A tyrosine stands out from a helix of the target, a YCII-related domain-containing protein from Micrococcales, its large ring set among small alanines and a glycine. The surrounding surface also holds several glutamates and parts of the neighbouring strands.

Target sequence: MAQEYVVLLHGDERVWAEAEEAARATAYAAHGRFVEQCEERGHTITGGAELAPAGTSLLVRVPEVGGAPVVTDGPFLETVEQLGGYYQVRTDDVHDLARLVAGLLLGPEDGTVEIRPVVTEGETEAAGADVAARATADA

Starting antibody Fv: VH: QVQLLESGAELARPGASVKLSCKASGYFFLFLPIQWVRQRPGQGLEWIGAIIPFGNSTRYSQKFKGKATLTADTSSSTASMQLSSLASEDSAVYYCARGVDTPDYWGQGTSVTVSS VL: DIQMTQSPSSLSASLGGKVTITCKANQDIDGDLAWYQHKPGKGPRLLIYYADKLKSGISSRFSGSGSGRDYSFSISNLEPEDAATYYCLQYNFIPYTFGGGTKLEIK

All structures and binding effects described here are computed, and none has been measured. Binder residues carry the prefix H: (heavy chain) or L: (light chain) and are numbered sequentially along each chain, while target residues have no prefix. Each step makes one replacement in the parent sequence, the best design up to that point.

## Step 1: H:Phe54 to Gln

H:Phe54 lies in CDR-H2, the second binding loop of the heavy chain. The starting design cannot be placed reliably on the target, so its contacts are unknown. Introduced into this binder, Gln is a predicted setback for binding, and Phe stays. The variant's placement is uncertain too, leaving no contacts to explain the result.

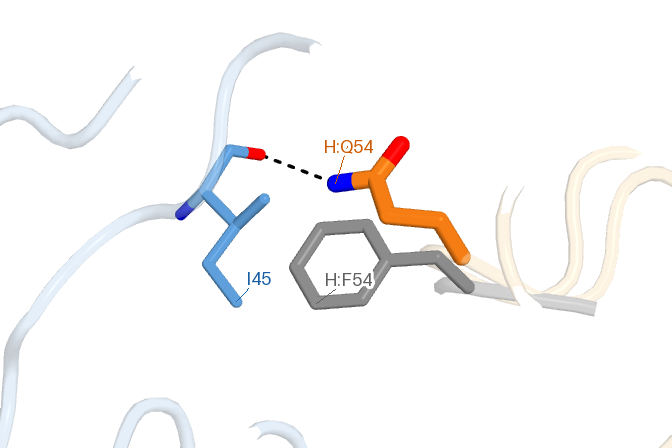
H:Phe54 to Gln near target Ile45, with the old binder laid onto the new pose, the old side chain in gray, the new one in orange and the target in blue. These views use one predicted model apiece and draw its polar contacts as dashes; some don't hold up in repeat predictions, and the text doesn't count them.

## Step 2: H:Ser57 to Ile

H:Ser57, also in CDR-H2, likewise has no contacts that can be assigned. The Ile variant is a keeper, predicted to bind the target better. The complex now has a credible arrangement, with H:Ile57 resting on target Ala25 and Tyr28. These sit about one helical turn apart and probably offer a nonpolar patch that Ile covers better than small, polar Ser.

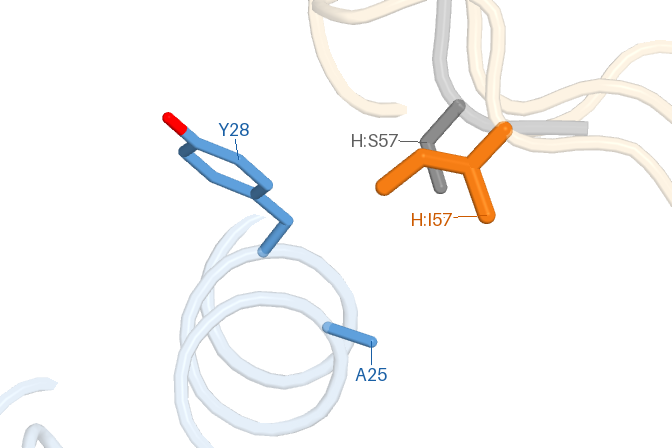
H:Ser57 to Ile, with target Ala25 and Tyr28.

## Step 3: H:Asp104 to Ser

In CDR-H3, H:Asp104 holds its negative charge close to target Glu36 and Glu39. Were the binder to take on Ser, the expected result would be essentially no change in binding, so Asp remains. Ser makes no lasting target contact, while H:Asp101 gains a salt bridge to target Arg33. Both that bridge and the relief of repulsion look favorable, and the contacts do not explain the lack of benefit.

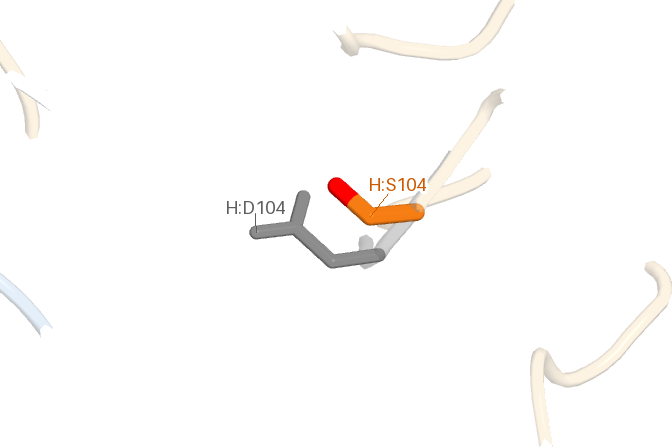
H:Asp104 to Ser, with no target residue near enough to be drawn.

## Step 4: H:Leu32 to Val

H:Leu32 in CDR-H1 lies against target Gly32, Val35 and Glu36. In the modelled complex, Val is an affinity-enhancing change, and it enters the parent sequence. Val touches only Val35, so fewer contacts need not mean a poorer design. A shorter nonpolar side chain may let the loop settle more comfortably against the helix.

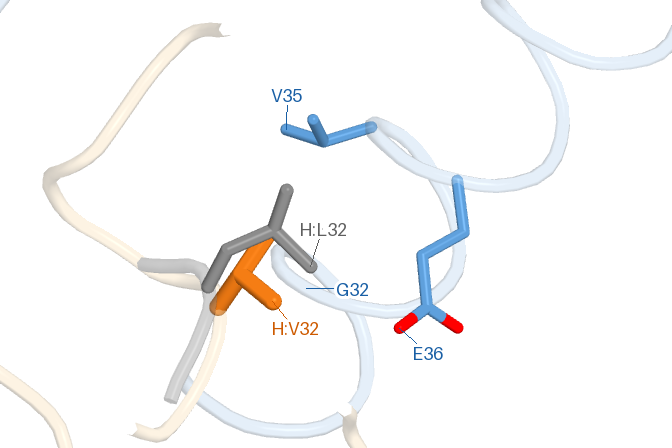
H:Leu32 to Val, with target Gly32, Val35 and Glu36.

## Step 5: H:Phe31 to Tyr

The adjacent H:Phe31 meets the rings of target Tyr28 and His31. The binder with Tyr roughly matches the parent sequence in predicted binding, and Phe is retained. Tyr keeps both contacts and also reaches target Tyr87. The shared aromatic ring seems to do the useful work, with the hydroxyl adding little.

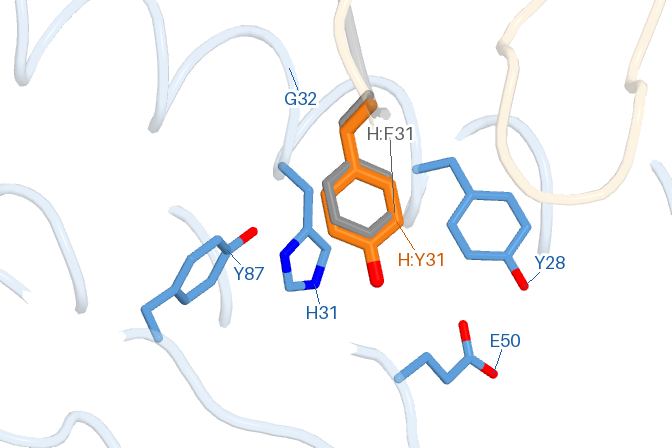
H:Phe31 to Tyr, with target Tyr28, His31, Gly32, Glu50 and Tyr87.

## Step 6: H:Val32 to Trp

H:Val32 rests on target Val35. Introduced here, Trp is a large setback for computed binding and is discarded. The binder no longer takes up a dependable position. The bulky indole probably cannot fit against the helix, in keeping with the preference for Val over Leu.

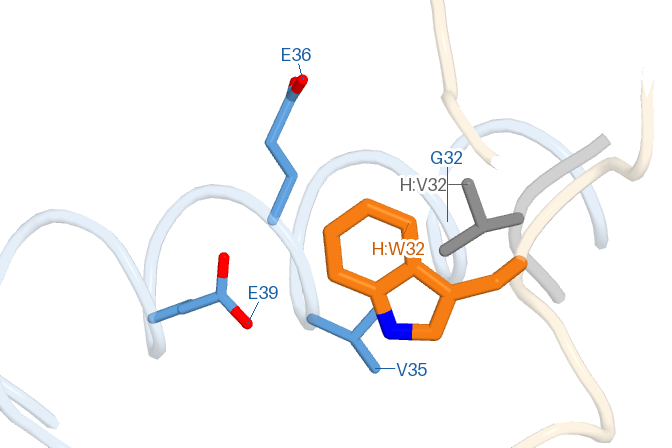
H:Val32 to Trp, with target Gly32, Val35, Glu36 and Glu39.

## Step 7: H:Arg98 to His

At the base of CDR-H3, H:Arg98 forms a salt bridge with target Glu39. The His variant is one to drop, predicted to bind far worse. No trustworthy bound arrangement emerges. His is shorter and mostly uncharged at neutral pH, so it likely cannot replace Arg as a partner for this acidic stretch of helix.

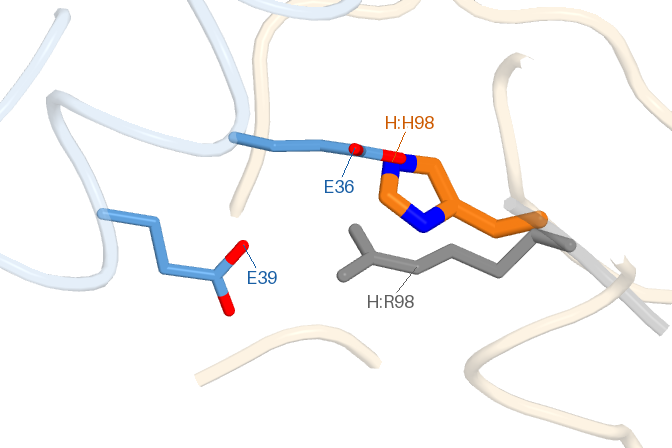
H:Arg98 to His, with target Glu36 and Glu39.

## Step 8: H:Val32 to Asn

The parent sequence still sets H:Val32 against target Val35. Were the binder to take on Asn, the predicted result would be a large loss of binding, so Val stays. The variant's position on the target is unresolved. Asn is close to Val in size, which points to polarity as the problem: an amide gives up water and finds no hydrogen-bond partner in a valine side chain.

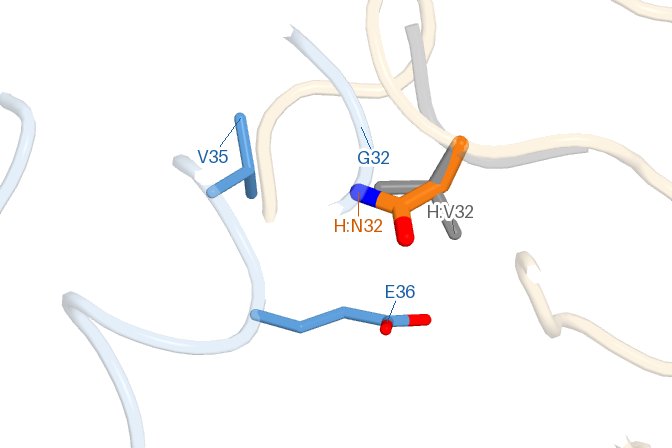
H:Val32 to Asn, with the variant laid onto the earlier design's pose beside target Gly32, Val35 and Glu36.

## Step 9: H:Phe31 to Ile

H:Phe31 contacts target Tyr28 and His31. For the modelled complex, Ile is a strongly affinity-reducing change and is not adopted. Its contacts cannot be read, because the placement becomes uncertain. Since Tyr is tolerated and Ile is not, this position appears to need the reach and flat face of a ring as well as nonpolar character.

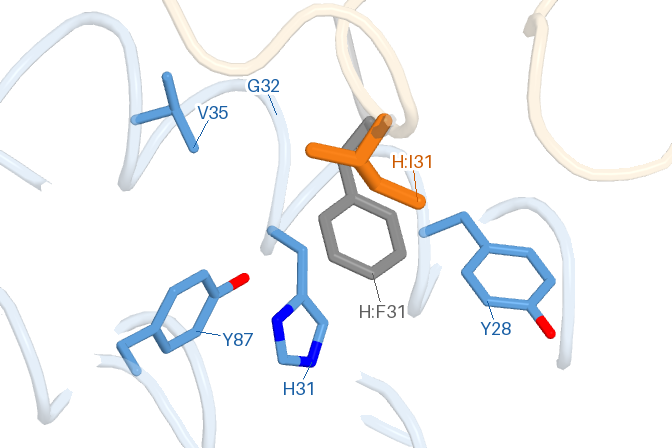
H:Phe31 to Ile, with target Tyr28, His31, Gly32, Val35 and Tyr87.

## Step 10: H:Phe54 to Tyr

In the current parent sequence, H:Phe54 lies against target Tyr28 and Glu50. The binder with Tyr is predicted to outbind that parent and takes its place. Tyr preserves both contacts and adds a hydrogen bond to Glu50, plausibly giving the carboxylate a donor that Phe lacks. A salt bridge from H:Asp101 to target Arg33 also appears, though it accompanies no gain in step 3.

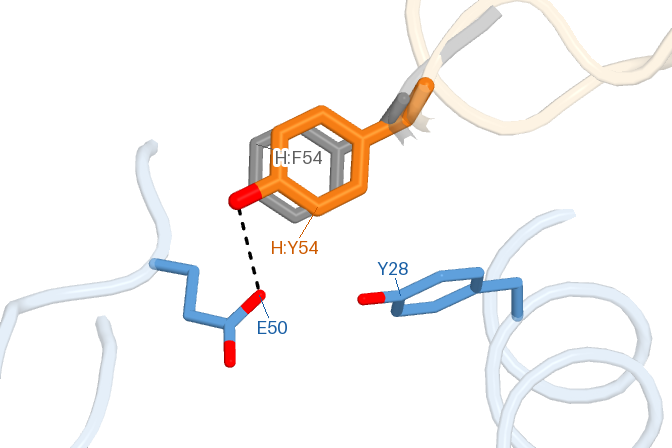
H:Phe54 to Tyr, with target Tyr28 and Glu50.

## Step 11: H:Tyr54 to Leu

H:Tyr54 touches target Tyr28 and Glu50, hydrogen bonding to the latter. Introduced into this binder, Leu is a setback for predicted binding and is set aside. It still touches both residues but loses the hydrogen bond, suggesting that packing alone serves this partly charged spot less well.

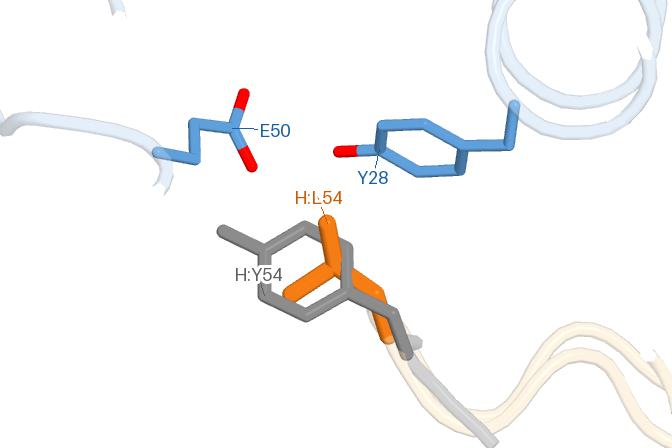
H:Tyr54 to Leu, with target Tyr28 and Glu50.

## Step 12: H:Phe28 to Leu

H:Phe28 in CDR-H1 nestles between target Val35 on the helix and Ile45, Gly47, Gly48 and Tyr87 on the strands. The Leu variant is dropped, as it is expected to bind far worse. Only the Tyr87 contact survives. Glycines have no side chains and probably leave a hollow that a broad ring fills much better than Leu.

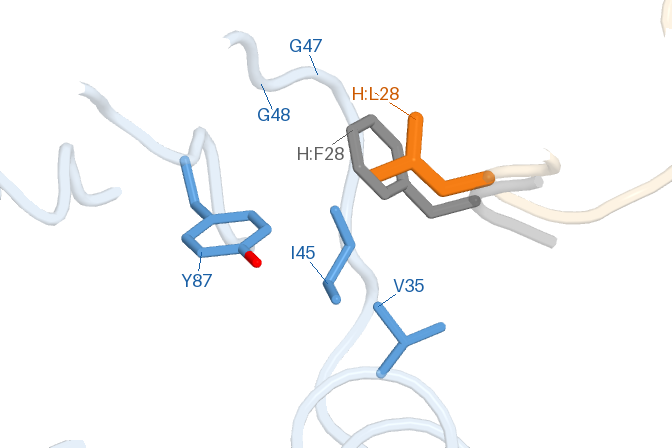
H:Phe28 to Leu, with target Val35, Ile45, Gly47, Gly48 and Tyr87.

## Step 13: H:Val100 to Gly

H:Val100 in CDR-H3 covers target Gly32, Arg33 and Glu36, and its backbone hydrogen bonds to Glu36. Were the binder to take on Gly, computed binding would fall sharply, so Val is kept. The variant has no well-defined position on the target. Gly could in principle make the same backbone bond, but it removes the side-chain packing and may loosen the loop.

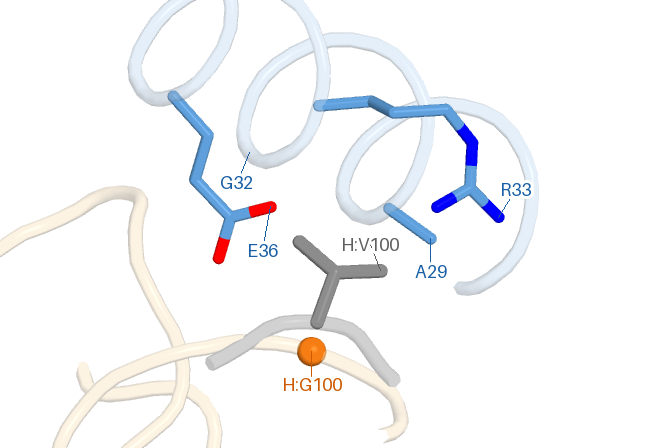
H:Val100 to Gly, with the variant laid onto the earlier design's pose beside target Ala29, Gly32, Arg33 and Glu36.

## Step 14: H:Tyr54 to Gln

H:Tyr54 still lies against target Tyr28 and Glu50 and donates its hydrogen bond to Glu50. In the modelled complex, Gln is a strongly affinity-enhancing change and is carried forward. It keeps both contacts and the hydrogen bond. Nearby, H:Ile52 now reaches target Ala25 and H:Ile57 reaches target Glu21, while the bridge from H:Asp101 to target Arg33 is lost.

A slimmer, more flexible donor may let CDR-H2 sit closer to the helix. Yet Gln fares worse than Phe in step 1, before H:Ile57 and H:Val32 are present. Its value therefore seems to depend on that background, although no variant shows which of the two replacements matters.

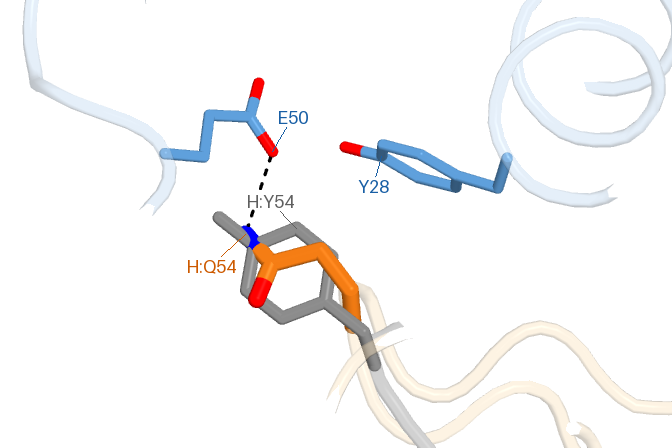
H:Tyr54 to Gln, with target Tyr28 and Glu50.

## The resulting design

The best design combines H:Leu32 to Val, H:Phe54 to Gln and H:Ser57 to Ile. It is predicted to bind far better than the start, with a confidently modelled interface.

Final sequence: VH: QVQLLESGAELARPGASVKLSCKASGYFFLFVPIQWVRQRPGQGLEWIGAIIPQGNITRYSQKFKGKATLTADTSSSTASMQLSSLASEDSAVYYCARGVDTPDYWGQGTSVTVSS VL: DIQMTQSPSSLSASLGGKVTITCKANQDIDGDLAWYQHKPGKGPRLLIYYADKLKSGISSRFSGSGSGRDYSFSISNLEPEDAATYYCLQYNFIPYTFGGGTKLEIK

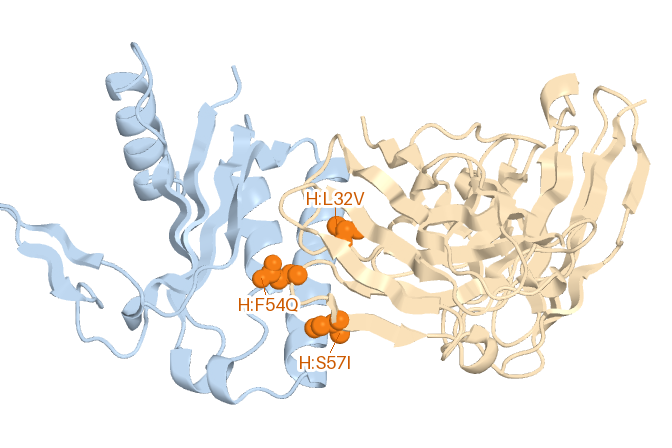
The whole final complex, with the target in pale blue, the binder in pale orange and the side chains that differ from the start as orange spheres.

## What this target wants

The predictions favor an interface carried by the three heavy-chain loops. In CDR-H1, they call for Phe at H:28 between helix and strands, an aromatic ring at H:31 against target Tyr28, His31 and Tyr87, and a compact nonpolar residue at H:32 on target Val35. In CDR-H2, H:Ile52 and H:Ile57 cover target Ala25 and Tyr28. With these in place, H:54 does best with a hydrogen-bond donor for target Glu50, especially Gln. CDR-H3 supplies the positive charge of H:Arg98 for target Glu39 and the packing of H:Val100 along the helix.

The predictions disfavor aliphatic replacements for the rings at H:28 and H:31, bulky or polar residues at H:32, and a purely nonpolar side chain at H:54 once the surrounding contacts are established. They also warn against giving up the charge at H:98 or the side chain at H:100. Replacing H:Asp104 with Ser brings no computed gain, despite its acidic neighbours on the target.